Mutating a minibinder against a mismatch-specific DNA glycosylase

The target is a mismatch-specific DNA glycosylase from Alphaproteobacteria.

Target sequence: MTNPEPSADAALPPPEGPLPDVLGPGLAALFVGFNPGLRSGALGHHYSGRGNQFWRLLADSGLTPRLLRCEEDGLLPSFGLGSTNLVARATASAADLSRAELRAGLPRLARIVETIRPTVLAYTGKGVYLAASGRTEAPWGVQDAPLFNGVTDIVIPSPSGLARLPYGEKLVWYGAVKAEIGRLRA

Starting binder sequence: DKLDKLIEEFKDYFDEDAYEEILELRKEISDPEEAIKMIYIDFVSEGVESGDSDSSYDVVSELIDNYLN

Co-folded model of the target and the binder:
């Protein structure tokens, strides 16, 4: 089988709307971001930024059995994982979101959690968790009170290259997601 | 020249692996106007929380704005 020849320039297409969630029944962990970046929105795949470490962190922590490409985000549910955002609209920064969009993010997340019932919600950054919870500060790791009954909240570092935490420290907390899944589902 | 000086300032605000990728992109794209556009799209516009004390987005955005003005 030969690959078809490319018919157009490889420039990024404009976003075609909100980034679809990656969901499935009975997830062990649902990752919750703030909103997609411009590359992720343009490609229609989660964590598509060239400097983004999400996929490597999943593989190195053992959450996925191999390094996935962002185009393979649809495979996450086959490993018991999912990915959503508080706001599905792609922007350069979360600061570009309206107050109305942010306010709608928690009911949106609540509807997803009610339907999917993941064991763990893993928030990919403190800002995401603070926005969702209404708290003013949070430690890394498992939180002391669940936002949704029966679902454990874990705060983990942003996988962005702009998040200055060293890779090894990020990996500790992504490893904590795997460990907590093992503890809760044993 | 001017862009290369800006990129040197990025070293303190990006993870080491991300910074190395920015350097590779700079080698791939010689036109400074095209290069800074692609750096912004590929490395800066990731939806990272603005105003978070652990985030470099605001500082990097200001550096880019200063470069463009």

All structures and binding outcomes here are computed predictions, and none comes from an experiment.

Step 1 makes the binder mutations D15->E and S45->R. This variant is predicted to bind far worse than its parent, the starting design. In the parent, loop residue D15 hydrogen-bonds to target Q53 and G161, while S45 rests against target L38 and A92. Longer side chains may not fit, but the variant cannot be placed reliably, so its contacts are unknown.

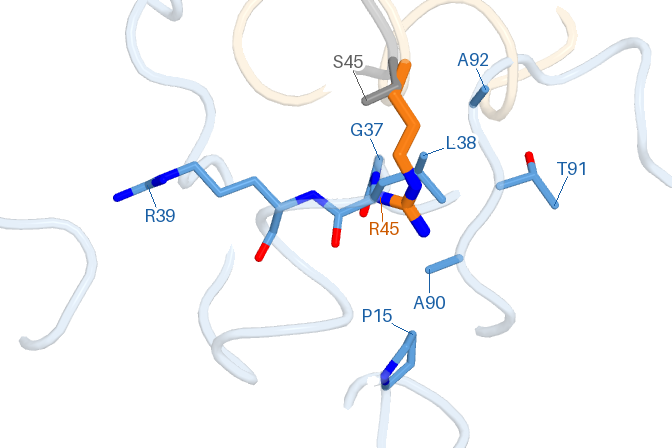
S45->R overlaid on the parent's pose near target L38, R39 and A92, with the old side chain gray, the new one orange and target residues blue. Each close-up shows one of several predicted models, with close polar atoms joined by dashes; the text counts only contacts that most of the models share.

Step 2 tries A18->Y and F43->Q, which make the design a far poorer predicted binder. A18 in helix 2 grazes target G51 and G161, and F43 in helix 3 lies against target R50 and G51. No dependable complex emerges; crowding at 18 or loss of aromatic packing at 43 could be responsible.

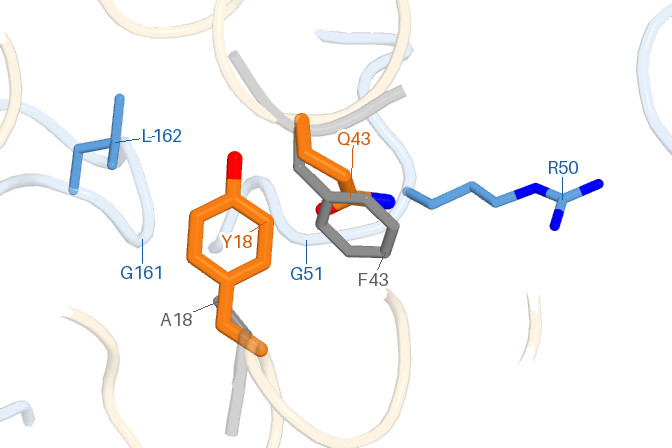
A18->Y and F43->Q beside target R50, G51 and G161.

Step 3 introduces V48->N and E49->L. Predicted binding is far worse than the parent's. These loop residues originally contact target S160 and F34, respectively. The mutations swap their polar and nonpolar characters, and the binder's placement becomes uncertain.

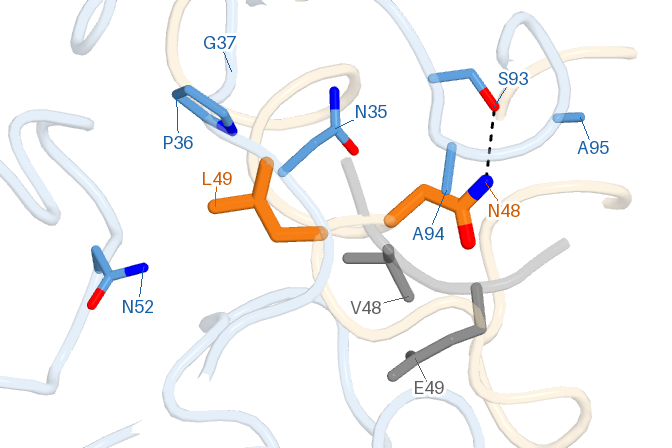
V48->N and E49->L near target N35, N52 and S93.

Step 4 pairs A18->E with L25->M, and the variant is expected to bind worse. The parent's L25, in helix 2, leans on target R50, while A18 lies close to target glycines, where a charge might be hard to accommodate. Without a reliable pose, the cause stays open.

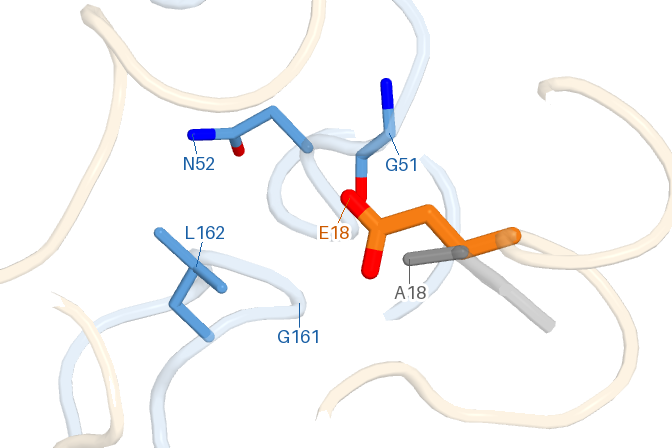
A18->E near target G51, N52 and G161.

In step 5, Y40->W and G47->R yield a far poorer binder by prediction. Y40 in helix 3 sits against target A92, and loop residue G47 has no lasting contact. Both mutations add bulk, which may explain why no convincing arrangement is found.

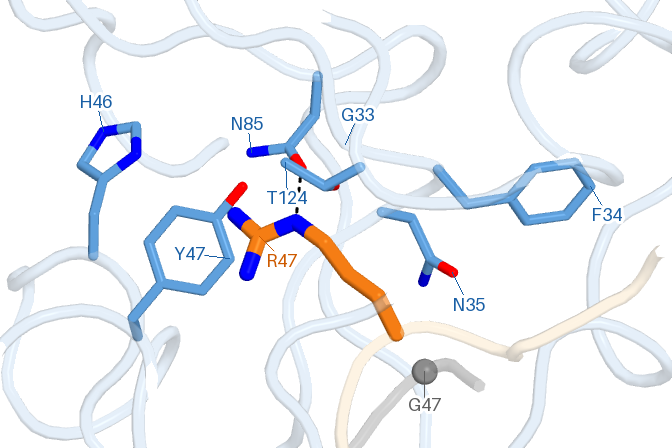
G47->R near target F34, N35 and Y47.

Step 6 makes M38->E and D54->E. Computed binding is better than the parent's. In helix 3, M38 has no stable contact, whereas E38 forms a salt bridge with target R39. Loop position 54 goes from glancing contacts to a backbone hydrogen bond with target R164, and binder D42 gains hydrogen bonds to the backbone of target R50 and G51. The new charge pair is a plausible cause, although the mutations are not tested separately. Both are carried forward.

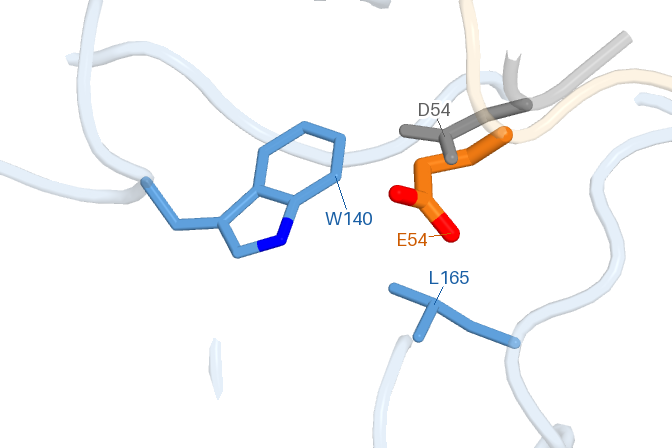
D54->E beside target W140 and L165.

Step 7 applies F14->N and Y57->L to the new parent, and the modelled interface binds far worse. Both rings, one in a loop and one in helix 4, pack against target L162, and Y57 also hydrogen-bonds to target S93. The variant has no trustworthy pose, perhaps because smaller side chains cover that leucine poorly.

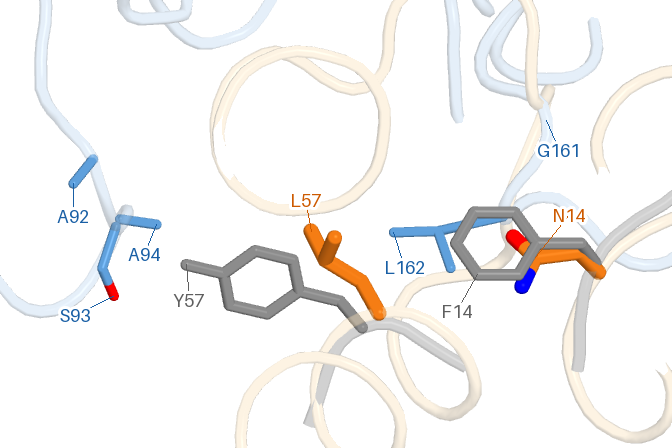
F14->N and Y57->L overlaid on the parent's pose near target S93, G161 and L162.

Step 8 combines E33->D and S50->A with the reversions E38->M and E54->D, giving a poorer predicted binder. Position 33 still makes no steady contact, and A50 only brushes target G127 and S158. D54 keeps the backbone bond to target R164, but M38 gives up the salt bridge to target R39. This suggests that E38 matters, although binder Y57 also loses packing against target S93.

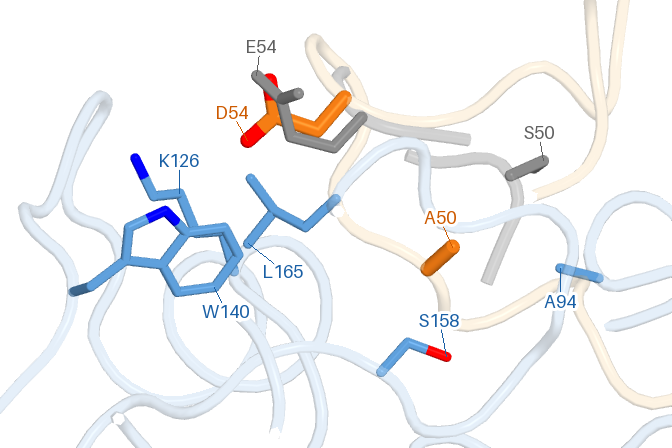
E54->D and S50->A near target K126, W140 and S158.

Step 9 introduces D12->R, D17->R, L25->Y and E46->R. Binding is predicted to fall far below the parent's. Binder D17 pairs with target R56, D12 lies near target R164, and loop residue E46 hydrogen-bonds to target R39 and S40. Arginines here would probably be repelled, though the new contacts, including those of Y25, cannot be assigned.

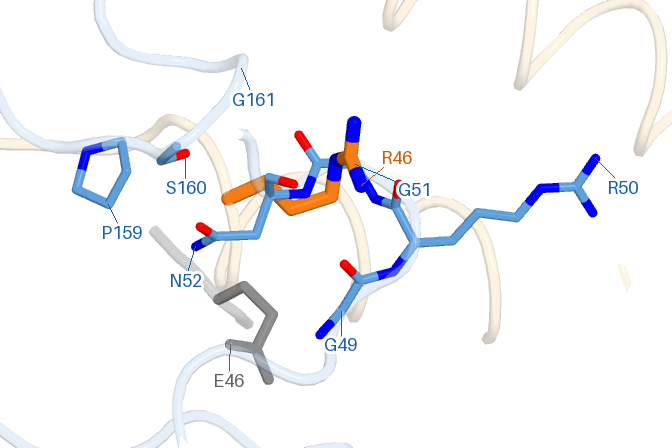
E46->R overlaid on the parent's pose near target R50, N52 and S160.

Step 10 makes Y13->F, A18->I, E38->A and E46->Y, and this variant is computed to bind far worse. Alanine cannot keep the salt bridge to target R39, tyrosine replaces the hydrogen-bonding carboxylate at 46, and isoleucine adds bulk beside target G161. Y13 has only marginal contacts to lose. The pose is unresolved, and no single mutation can be blamed.

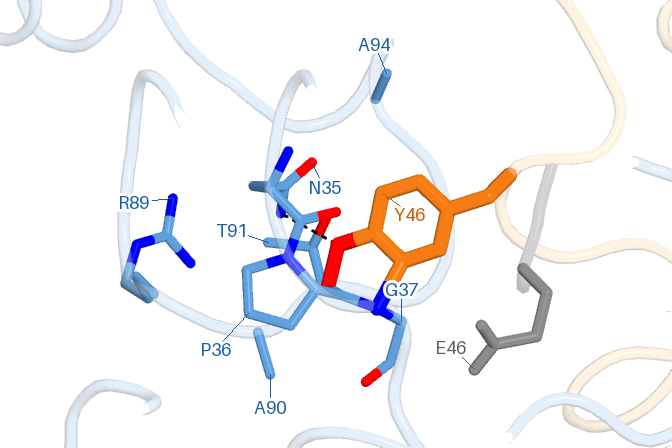
E46->Y near target N35, P36 and G37.

In step 11, the loop mutations G51->R and D52->Y make the design a poorer binder in the prediction. The original residues skim target G127 and K126, respectively. Y52 now packs against target G127, while R51 finds no steady partner. Losing a flexible glycine may outweigh the added packing.

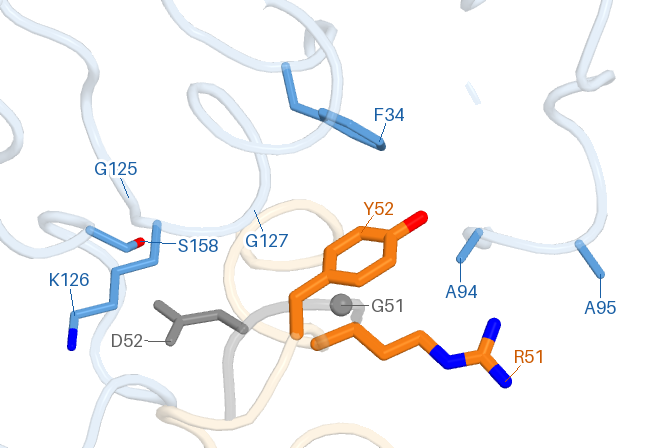
G51->R and D52->Y near target K126 and G127.

Step 12 tries F14->Y, D15->E, S50->L and S55->V. Expected binding is far worse than the parent's. Y14 preserves the ring's packing, and L50 and V55 settle against target F34 and L162, respectively. E15, however, loses the hydrogen bonds to target Q53 and G161 and a salt bridge to target K170, and binder D42 and V60 also lose contacts. As in step 1, the shorter aspartate may suit position 15 better.

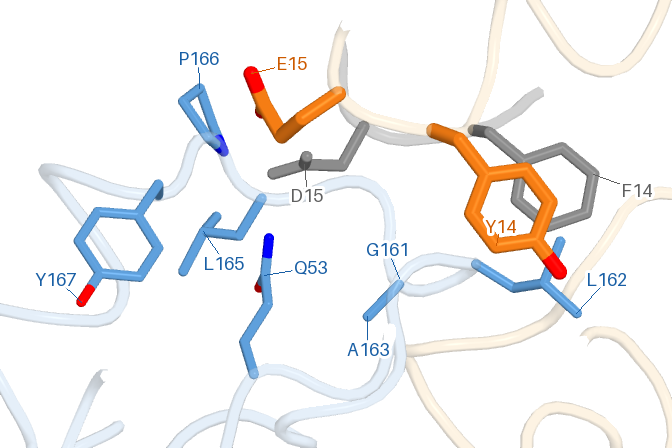
D15->E and F14->Y near target Q53, G161 and L162.

Step 13 makes G47->S, V48->T, D52->G and S56->N, and the interface is predicted to bind better. S47 now packs against target N35. N56, in helix 4, retains hydrogen bonds to target L162 and R164 and adds packing against that arginine. T48 remains marginal, G52 gives up a faint contact with target K126, and binder E46 gains packing against target N52. A closer fit of small polar residues may explain the gain. All four mutations pass into the new parent.

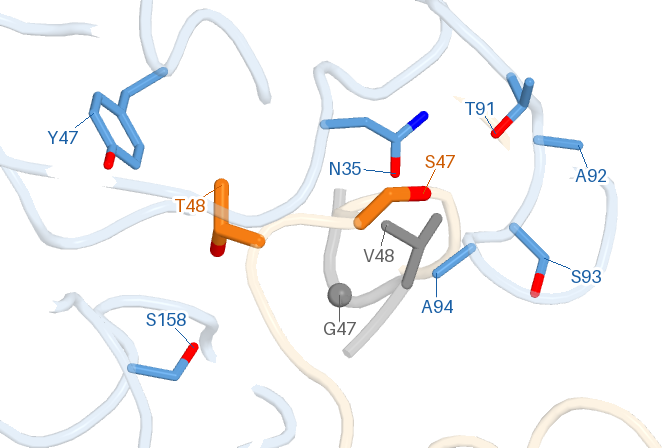
V48->T and G47->S near target N35, S93 and A94, with the old binder overlaid on the new pose.

In step 14, E24->K and D42->N produce a poorer predicted binder. K24 in helix 2 puts a positive charge near target R50. N42 keeps its backbone bonds but exchanges the salt bridge to target R39 for a hydrogen bond, and binder E38 loses its own bridge to that residue. Both mutations plausibly weaken the charge match.

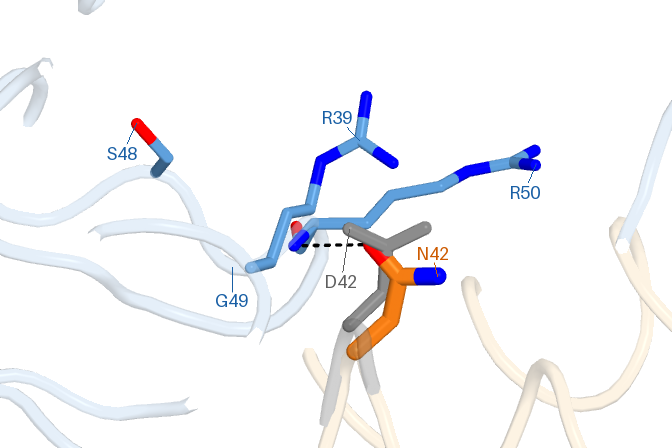
D42->N beside target R39 and R50.

Step 15 pairs E38->D with T48->I. Modelled binding is far worse than the parent's. D38 keeps the charge but loses the salt bridge, apparently being too short to reach target R39. I48, like T48, touches the target only lightly. Binder I41, D42 and S45 also lose contacts, and either mutation could contribute.

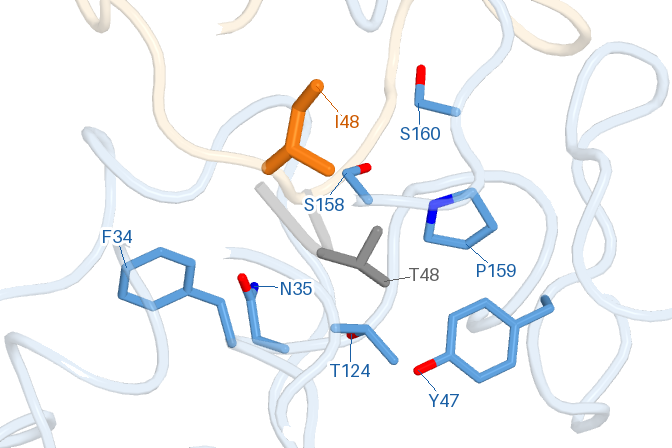
T48->I near target F34, N35 and S158.

Step 16 introduces Y13->Q, A18->L, I41->M and Y57->F, and the variant is predicted to bind far worse. In the parent, Y13 and A18 make slight contacts, I41 in helix 3 packs against target L38 and R39, and Y57 hydrogen-bonds to target S93. Removing the hydroxyl at 57 or enlarging position 18 could be costly, but the complex is too uncertain to tell.

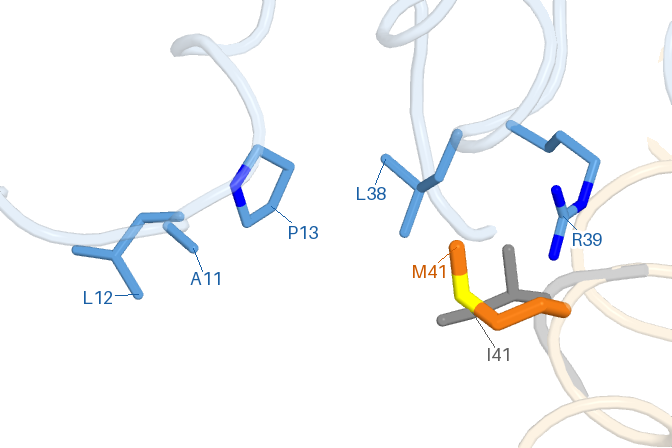
I41->M beside target L38 and R39.

In step 17, E33->M and D42->E make the design a poorer binder by computation. Position 33 again has no steady partner. E42 retains the salt bridge to target R39, but its backbone no longer bonds to target R50 and G51, and binder E46 lets go of target N52. New contacts from binder E21, Y40 and E46 apparently do not compensate, suggesting that length matters at 42 as well as charge.

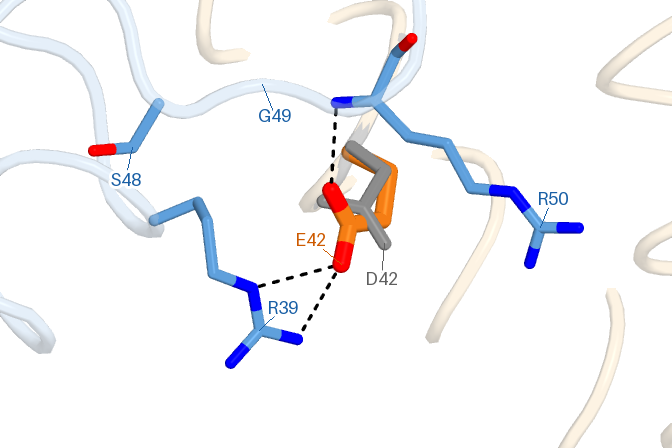
D42->E beside target R39, G49 and R50.

The best design is that of step 13, which carries M38->E, G47->S, V48->T, D52->G, D54->E and S56->N. It has a confidently modelled interface and is predicted to bind far better than the start.

Final binder sequence: DKLDKLIEEFKDYFDEDAYEEILELRKEISDPEEAIKEIYIDFVSESTESGGSESNYDVVSELIDNYLN

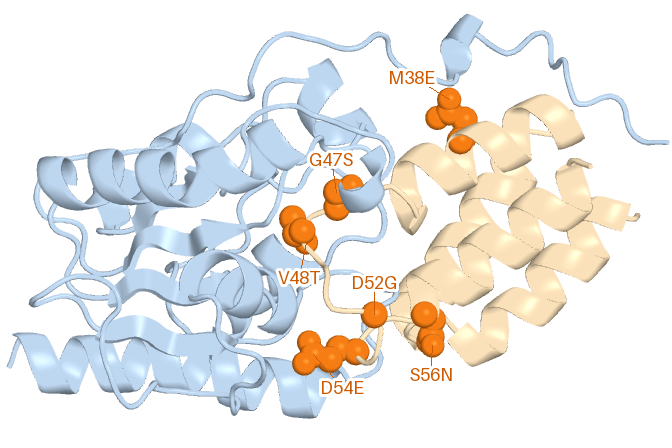
The final complex, with the target pale blue, the binder pale orange and side chains that differ from the start as orange spheres.

The predictions favor an acidic binder face opposite the target's arginines: D17 for target R56, E21 and E28 for target R50, and E38 and D42 for target R39. Reach appears to matter, with glutamate preferred at 38 and aspartate at 15 and 42. They also favor hydrophobic cover for target L162 from binder F14, V44, Y57 and V60, and aromatic packing from Y40 and F43. Polar residues suit the binder's stretch from 45 to 56, where S45, E46, S47, E54 and N56 supply hydrogen bonds or close packing.

The changes to avoid are positive charges near the target's arginines, larger residues at binder position 18, loss of the interface rings, and bulky substitutions in the loop after helix 3. Because every step changes several residues, each of these single-position preferences remains an inference.